Side-chain swaps in a nanobody against a type III secretion chaperone

The target is a type III secretion system chaperone from Desulfovibrionaceae, possibly one domain of it.

Target sequence: MELTALFEELGTSMGIDRLTFDADGQCSLLFDGEHEVTFLHNQEDHALIMYCELGKLSAQADDICRELMQASLLGAETGGAALSVDSRLDVIVLWKRHDESFDSLPFLEQALNAFLTQAIQWKARLGPKNASRSEEKPIDSNLLNNFDMFV

Starting nanobody, numbered sequentially along the chain: EVQLVESGGGLVQPGGSLTLSCAASGFTFSDYPIAWYRQAPGKKRELVAGISSGGRTNYMDSVKGRFTISRDNAKNSVYLQMNSLRAEDTAVYYCATPIPLNPPTFGGNVYLVLWGQGTLVTVSS

In silico complex, binder last:
Amino acid sequence: MELTALFEELGTSMGIDRLTFDADGQCSLLFDGEHEVTFLHNQEDHALIMYCELGKLSAQADDICRELMQASLLGAETGGAALSVDSRLDVIVLWKRHDESFDSLPFLEQALNAFLTQAIQWKARLGPKNASRSEEKPIDSNLLNNFDMFV
Amino acid sequence: EVQLVESGGGLVQPGGSLTLSCAASGFTFSDYPIAWYRQAPGKKRELVAGISSGGRTNYMDSVKGRFTISRDNAKNSVYLQMNSLRAEDTAVYYCATPIPLNPPTFGGNVYLVLWGQGTLVTVSS
């Protein structure tokens, strides 16, 4: 199924008229107020990348980078996703490229759920170092609190 | 289809003023909180100001007293009035809103994070 049509179908299932990619080919969903998954679509390549920031890279980077590289070996500890460091922002990321079209919405949802599960597990495994972005705000603050969506 | 469009950026001298606008299309602002973020070169995007659907505002400490966020629901727009601008205010400014969605089959609360394209503000003499 065409990826654009599949995302339209995903949007309908979630109660929005149309879920589309922006001018940069991106679409972002925020799960449980904590986990932002970004979809990157390159129409020329017919590829979808799922991307999630896991946390900030700490000053003790040598040990954590070695752990991340070992965990990515053959996808064994990541469900086939990759762990990387974005040195421009000093963040640890999980990402997975899908080169094949999904047959139907359930296949996309299954891939998304598997990816999100890995991201949540890795955030927990990385522990307190994940909180570096939020250290400038109250510990209990969520992205949603910035929009005052909850009383 | 749903989108946010920022405008009003430009070059301004230190101490000057500028008004940014954020207009929605494909949906109505009146039910949603809106926030302004900014991103300076080589830095992470940071929250500048937010306004709730009911009109409550919040601001980062460094802009309090200088910036004012407001909304005009009749024009489906949110504004950021920036006064007493400083060189450190130089950044691309984005508006954003989280739109609640029905959860997928695997559950949980889900929001679409809608971002604008950004408008550049440069403060220099």

All structures and binding outcomes here are computed predictions, untested by experiment.

1. Say we swap the binder's arginine 56 to lysine and valine 113 to arginine. Arg56, in CDR2, forms a salt bridge with target Asp148, and Val113, in CDR3, shares a backbone hydrogen bond with target Ser28. Gain, loss, or no real change in predicted binding? Result: Loss. Arg113 keeps the backbone bond and adds a salt bridge to target Glu36, but Lys56 has no steady partner and the binder shifts position. Either swap could be responsible. The starting design remains the running best.

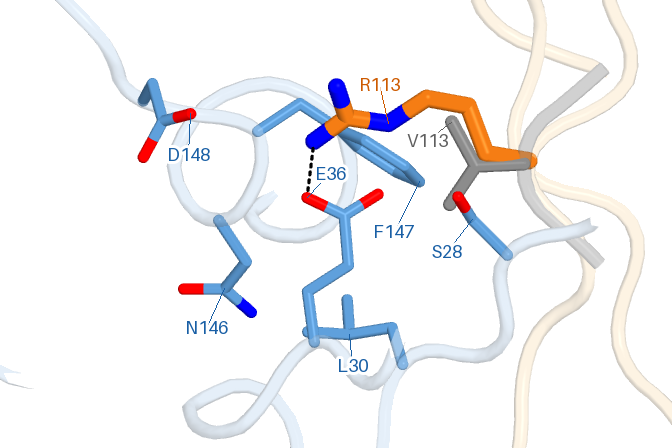
Valine 113 to arginine near target Ser28, Glu36 and Phe147, with the old side chain gray, the new one orange and target residues blue. Here and below, any dashes link polar atoms that lie close in one sampled model; a bond that most other predictions lack is treated as absent in the text.

2. The binder's Leu112, in CDR3, rests against target Leu19 and Leu29. Is the leucine 112 to isoleucine variant predicted to be a stronger binder? Result: No, it is predicted to be far weaker, and it cannot be placed on the target with confidence. Isoleucine is the same size as leucine but branches nearer the backbone, so this hydrophobic site probably selects for shape.

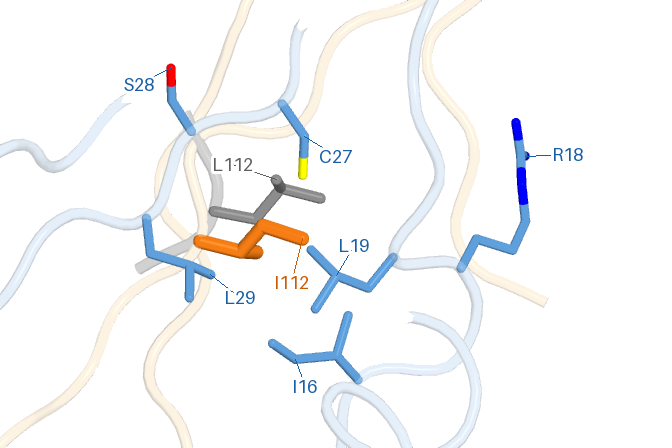
Leucine 112 to isoleucine, with target Ile16, Leu19 and Leu29.

3. In the binder, Pro33 of CDR1 lies against target Phe147 and Met149, while Pro103 of CDR3 has no steady partner. Would you call proline 33 to alanine with proline 103 to serine a gain or a loss? Result: Neither; the prediction is a wash. Ala33 meets target Phe150 instead and Ser103 stays free, suggesting that one small hydrophobic contact replaces another. Neither swap is kept.

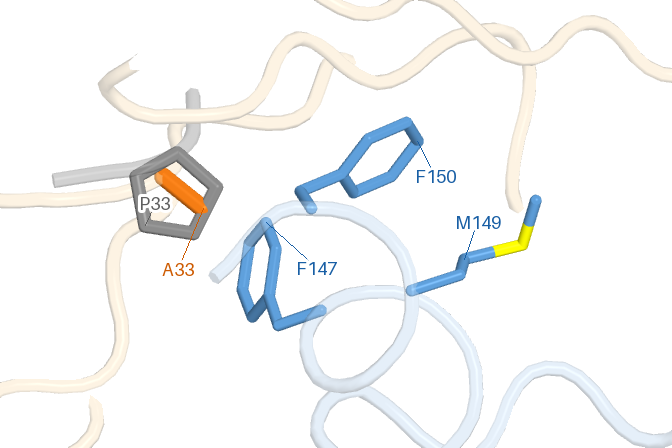
Proline 33 to alanine, with target Phe147, Met149 and Phe150.

4. The binder's Pro98, in CDR3, contacts target Leu144 and Phe147. Up, down, or flat: how does proline 98 to tryptophan affect predicted binding? Result: Up. The binder resettles, with Trp98 against target Ile139, Pro103 against target Met14 and Val113 against target Glu36. The large ring may suit this hydrophobic stretch of the target, though removing proline also frees the backbone. This variant becomes the running best.

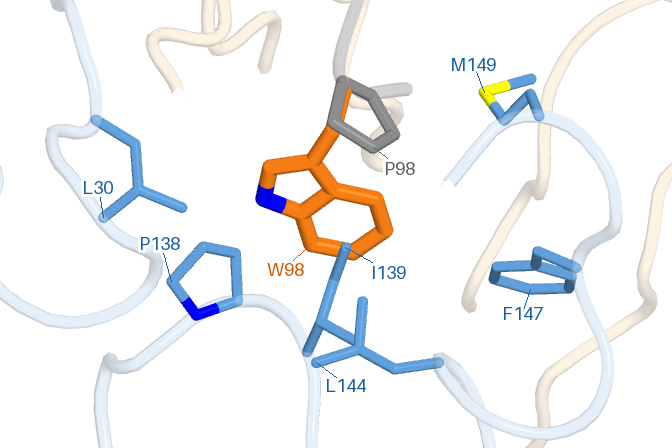
Proline 98 to tryptophan, with target Ile139, Leu144 and Phe147.

5. Say we swap asparagine 102 to proline and phenylalanine 106 to arginine in CDR3. Asn102 shares a backbone hydrogen bond with target Met14, and Phe106 nestles among target Met14, Phe31, Leu112 and Asn113. Gain, loss, or no real change in predicted binding? Result: A large loss, with no reliable bound arrangement. Proline lacks a backbone hydrogen to donate, and arginine brings charge to a mostly hydrophobic site. Either could plausibly disrupt the interface.

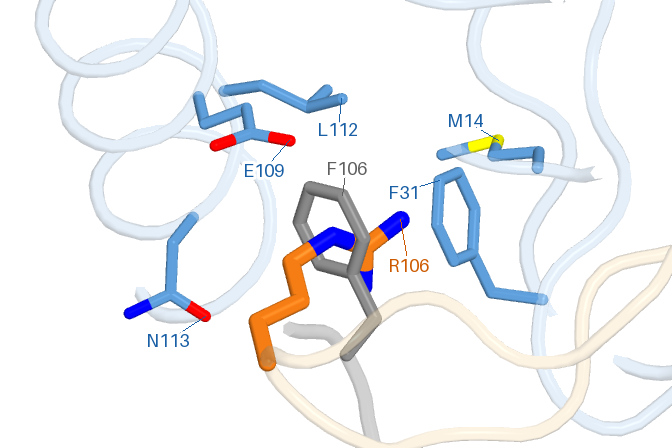
Phenylalanine 106 to arginine, overlaid on the earlier design's pose, with target Met14, Phe31, Leu112 and Asn113.

6. In CDR2, Gly50 grazes target Leu143 and Ser52 rests on target Asn146. Does glycine 50 to asparagine with serine 52 to aspartate make a stronger binder? Result: No, it is predicted to bind about as well. Neither new residue holds a contact, the binder shifts, and its Pro33 leaves target Phe147, which suggests that these contacts contribute little. The running best stands.

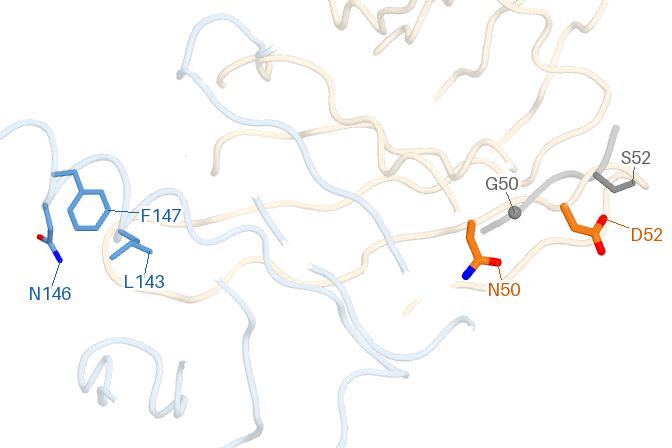
Glycine 50 to asparagine and serine 52 to aspartate, with target Leu143, Asn146 and Phe147.

7. The binder's Tyr111, in CDR3, both leans on target Leu30 and shares a backbone hydrogen bond with it. Is tyrosine 111 to glycine a gain or a loss, in your view? Result: A predicted loss. The backbone bond survives, but the side-chain packing goes and the binder moves. Glycine probably leaves the target strand less covered and makes the paired binder segment too flexible.

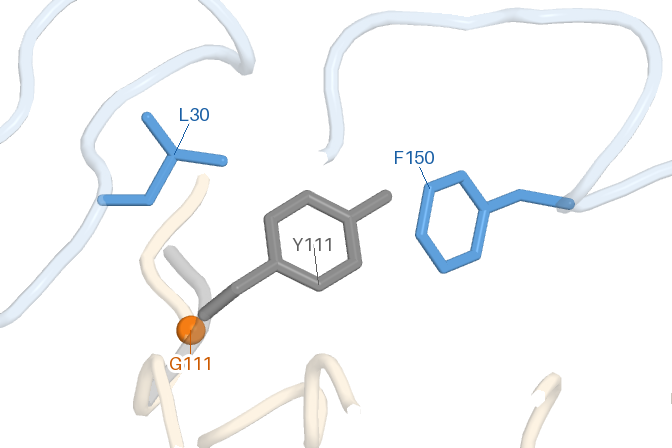
Tyrosine 111 to glycine, with target Leu30 and Phe150.

8. In CDR3, Leu101 contacts target Met14 and Ile16, and Leu112 contacts target Leu19 and Leu29. Up, down, or flat: where does predicted binding go with leucine 101 to proline plus leucine 112 to isoleucine? Result: Far down, and no dependable complex emerges. The isoleucine did similar damage alone in round 2, so it may account for this result, leaving the proline's effect unknown.

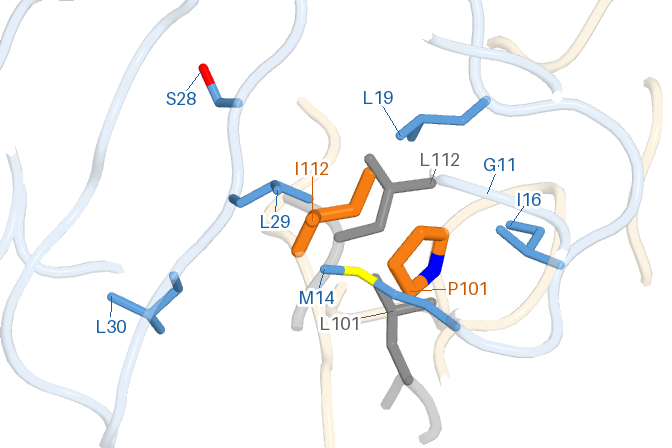
Leucine 101 to proline and leucine 112 to isoleucine, overlaid on the earlier design's pose, with target Met14, Ile16, Leu19 and Leu29.

9. Say we swap the binder's arginine 56 to histidine. In the running best, this CDR2 arginine only brushes target Asn145 and Asn146. Gain, loss, or no real change in predicted binding? Result: No real change. His56 makes no lasting contact, but with the starting salt bridge already gone there is probably little to lose. The swap is not kept.

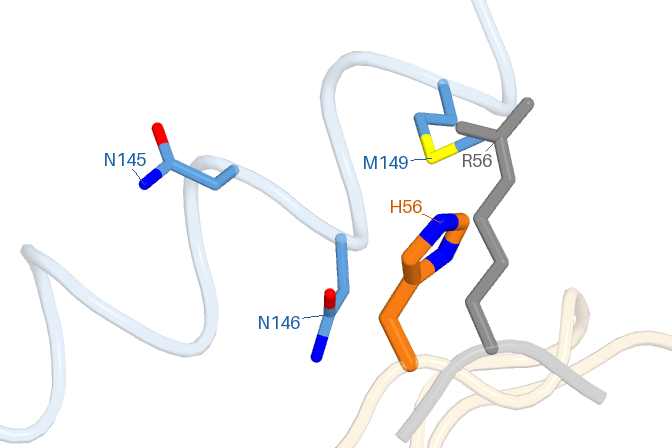
Arginine 56 to histidine, with target Asn145, Asn146 and Met149.

10. Ser53 in CDR2 has no steady partner, while Val110 in CDR3 sits against target Phe31. Does serine 53 to asparagine with valine 110 to threonine make a stronger binder? Result: No, it is predicted to be weaker. Asn53 just reaches target Met149, and Thr110 still meets target Phe31. The contacts alone do not explain the drop. Threonine's hydroxyl may be poorly suited to this hydrophobic spot, but the two swaps are not tested separately.

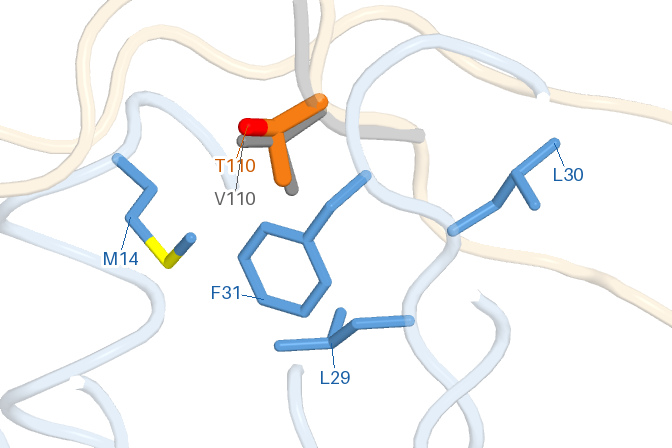
Valine 110 to threonine, with target Met14, Leu29 and Phe31.

11. In CDR3, Tyr111 holds target Leu30 by backbone and side chain, and Leu112 lies against target Leu19 and Leu29. Would you call tyrosine 111 to phenylalanine with leucine 112 to isoleucine a gain or a loss? Result: A large predicted loss. Phe111 preserves both interactions and adds target Met149. Ile112 keeps target Leu19 but trades Leu29 for Ile16, and binder Val113 leaves target Glu36. Given round 2, the isoleucine is the likelier cause, perhaps through a poorer fit against the target strand.

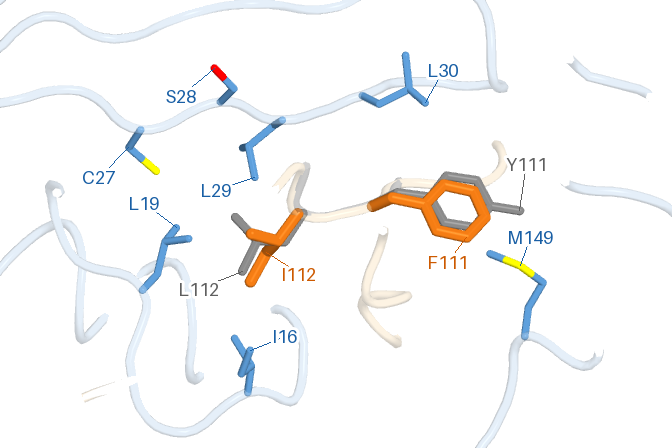
Tyrosine 111 to phenylalanine and leucine 112 to isoleucine, with target Ile16, Leu19, Leu29, Leu30 and Met149.

12. The binder's Arg56, in CDR2, lightly touches target Asn145 and Asn146. Up, down, or flat: how does arginine 56 to tyrosine affect predicted binding? Result: Flat. Tyr56 only skims target Leu143, and framework Lys44 picks up target Val91. As with histidine, position 56 appears peripheral in this arrangement, and the arginine stays.

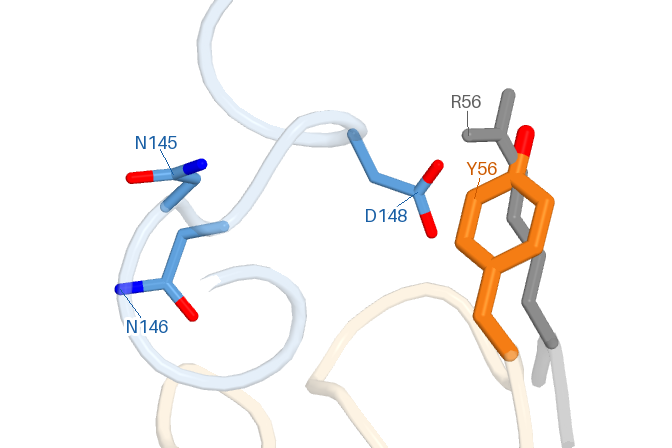
Arginine 56 to tyrosine, with target Asn145, Asn146 and Asp148.

13. Say we swap proline 33 to alanine by itself. This CDR1 proline now rests on target Phe147 and Phe150. Gain, loss, or no real change in predicted binding? Result: No real change. Ala33 makes only glancing contact with those rings and target Asn146. Together with round 3, this suggests that the proline's packing is dispensable. The running best is unchanged.

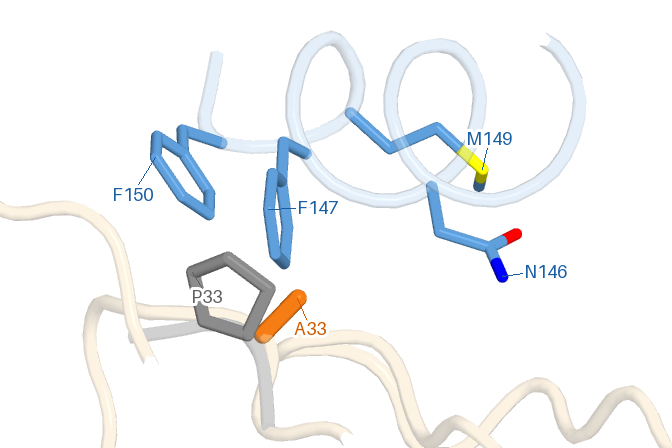
Proline 33 to alanine, with target Asn146, Phe147 and Phe150.

14. The binder's Gly108, in CDR3, scarcely reaches target Asp32. Is the glycine 108 to tyrosine variant predicted to be a stronger binder? Result: Yes, stronger in the prediction. Tyr108 lies against target Phe31 and Asp32 and extends to Leu116 and Ile120 on a target helix, while binder Val110 gains target Leu29. The ring probably covers hydrophobic surface that glycine leaves open. With Trp98 and Tyr108, this becomes the running best.

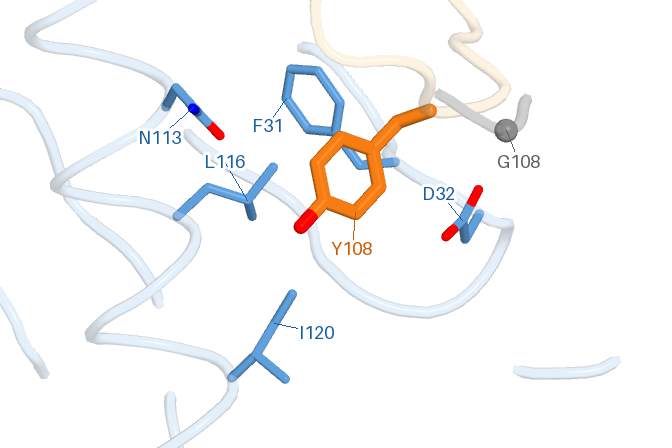
Glycine 108 to tyrosine, with target Phe31, Asp32, Leu116 and Ile120.

15. Val110 in CDR3 now fits against target Leu29 and Phe31. Is valine 110 to methionine a gain or a loss, in your view? Result: A predicted loss. Met110 keeps target Phe31 but exchanges Leu29 for Met14, and binder Thr105 loses its hydrogen bond to target Glu109. Methionine is longer than valine and round 10's threonine is more polar, so the site seems to prefer a side chain that is both compact and nonpolar.

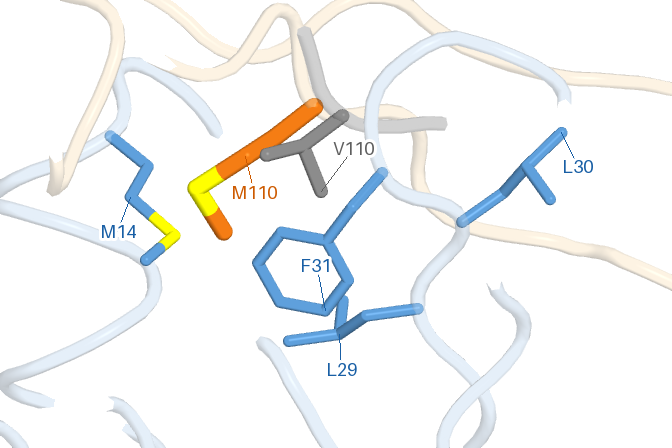
Valine 110 to methionine, with target Met14, Leu29 and Phe31.

16. Asp31 in CDR1 has no steady partner, and Thr105 in CDR3 hydrogen-bonds to target Glu109. Up, down, or flat: where does predicted binding go with aspartate 31 to serine plus threonine 105 to asparagine? Result: Up. Ser31 remains free, Asn105 bonds to the same glutamate, and binder Pro33 gains contact with target Phe150. These small changes do not clearly explain the gain. Better hydrogen-bond geometry or one less negative charge near an acidic target might help, but neither swap can be credited alone. Both join the running best.

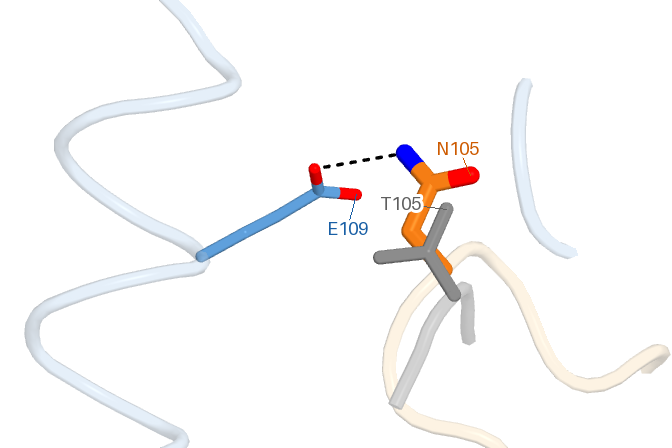
Threonine 105 to asparagine, with target Glu109.

The best design overall carries aspartate 31 to serine, proline 98 to tryptophan, threonine 105 to asparagine and glycine 108 to tyrosine. It is predicted to bind far better than the starting nanobody, with moderate confidence in the modelled interface.

Final sequence: EVQLVESGGGLVQPGGSLTLSCAASGFTFSSYPIAWYRQAPGKKRELVAGISSGGRTNYMDSVKGRFTISRDNAKNSVYLQMNSLRAEDTAVYYCATWIPLNPPNFGYNVYLVLWGQGTLVTVSS

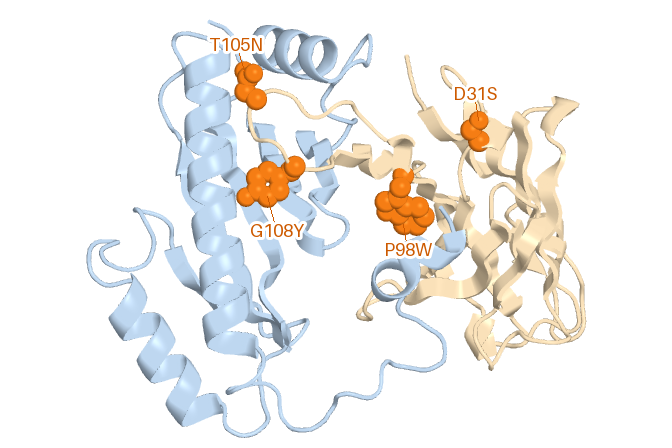
The whole final complex, with the target pale blue, the binder pale orange and the side chains that differ from the start as orange spheres.

The predictions favor a binder whose CDR3 carries the interface. Binder Asn109, Tyr111 and Val113 pair backbone to backbone with target Asp32, Leu30 and Ser28. Along this segment, the favored side chains are a compact, nonpolar valine at 110, an aromatic ring over glycine at 111, and leucine at 112. That leucine is not among the final model's main contacts, yet every variant with isoleucine there is predicted to be far weaker.

The predictions also favor large aromatic residues facing hydrophobic target surface: Tyr108 against target Phe31, Leu116 and Ile120, and Trp98, which in the final model rests on target Leu144 and Phe147. Between them, binder Leu101 and Phe106 supply hydrophobic packing, while Asn102 and Asn105 hydrogen-bond to target Met14 and Glu109, although these four positions are tested only in paired swaps.

The changes to avoid, by prediction, are isoleucine at binder position 112, glycine at 111 and methionine at 110, along with the pairs Pro102 with Arg106, Lys56 with Arg113, and Asn53 with Thr110. The swaps tried at 33, 50, 52 and 103, and histidine or tyrosine at 56, make little difference to predicted binding.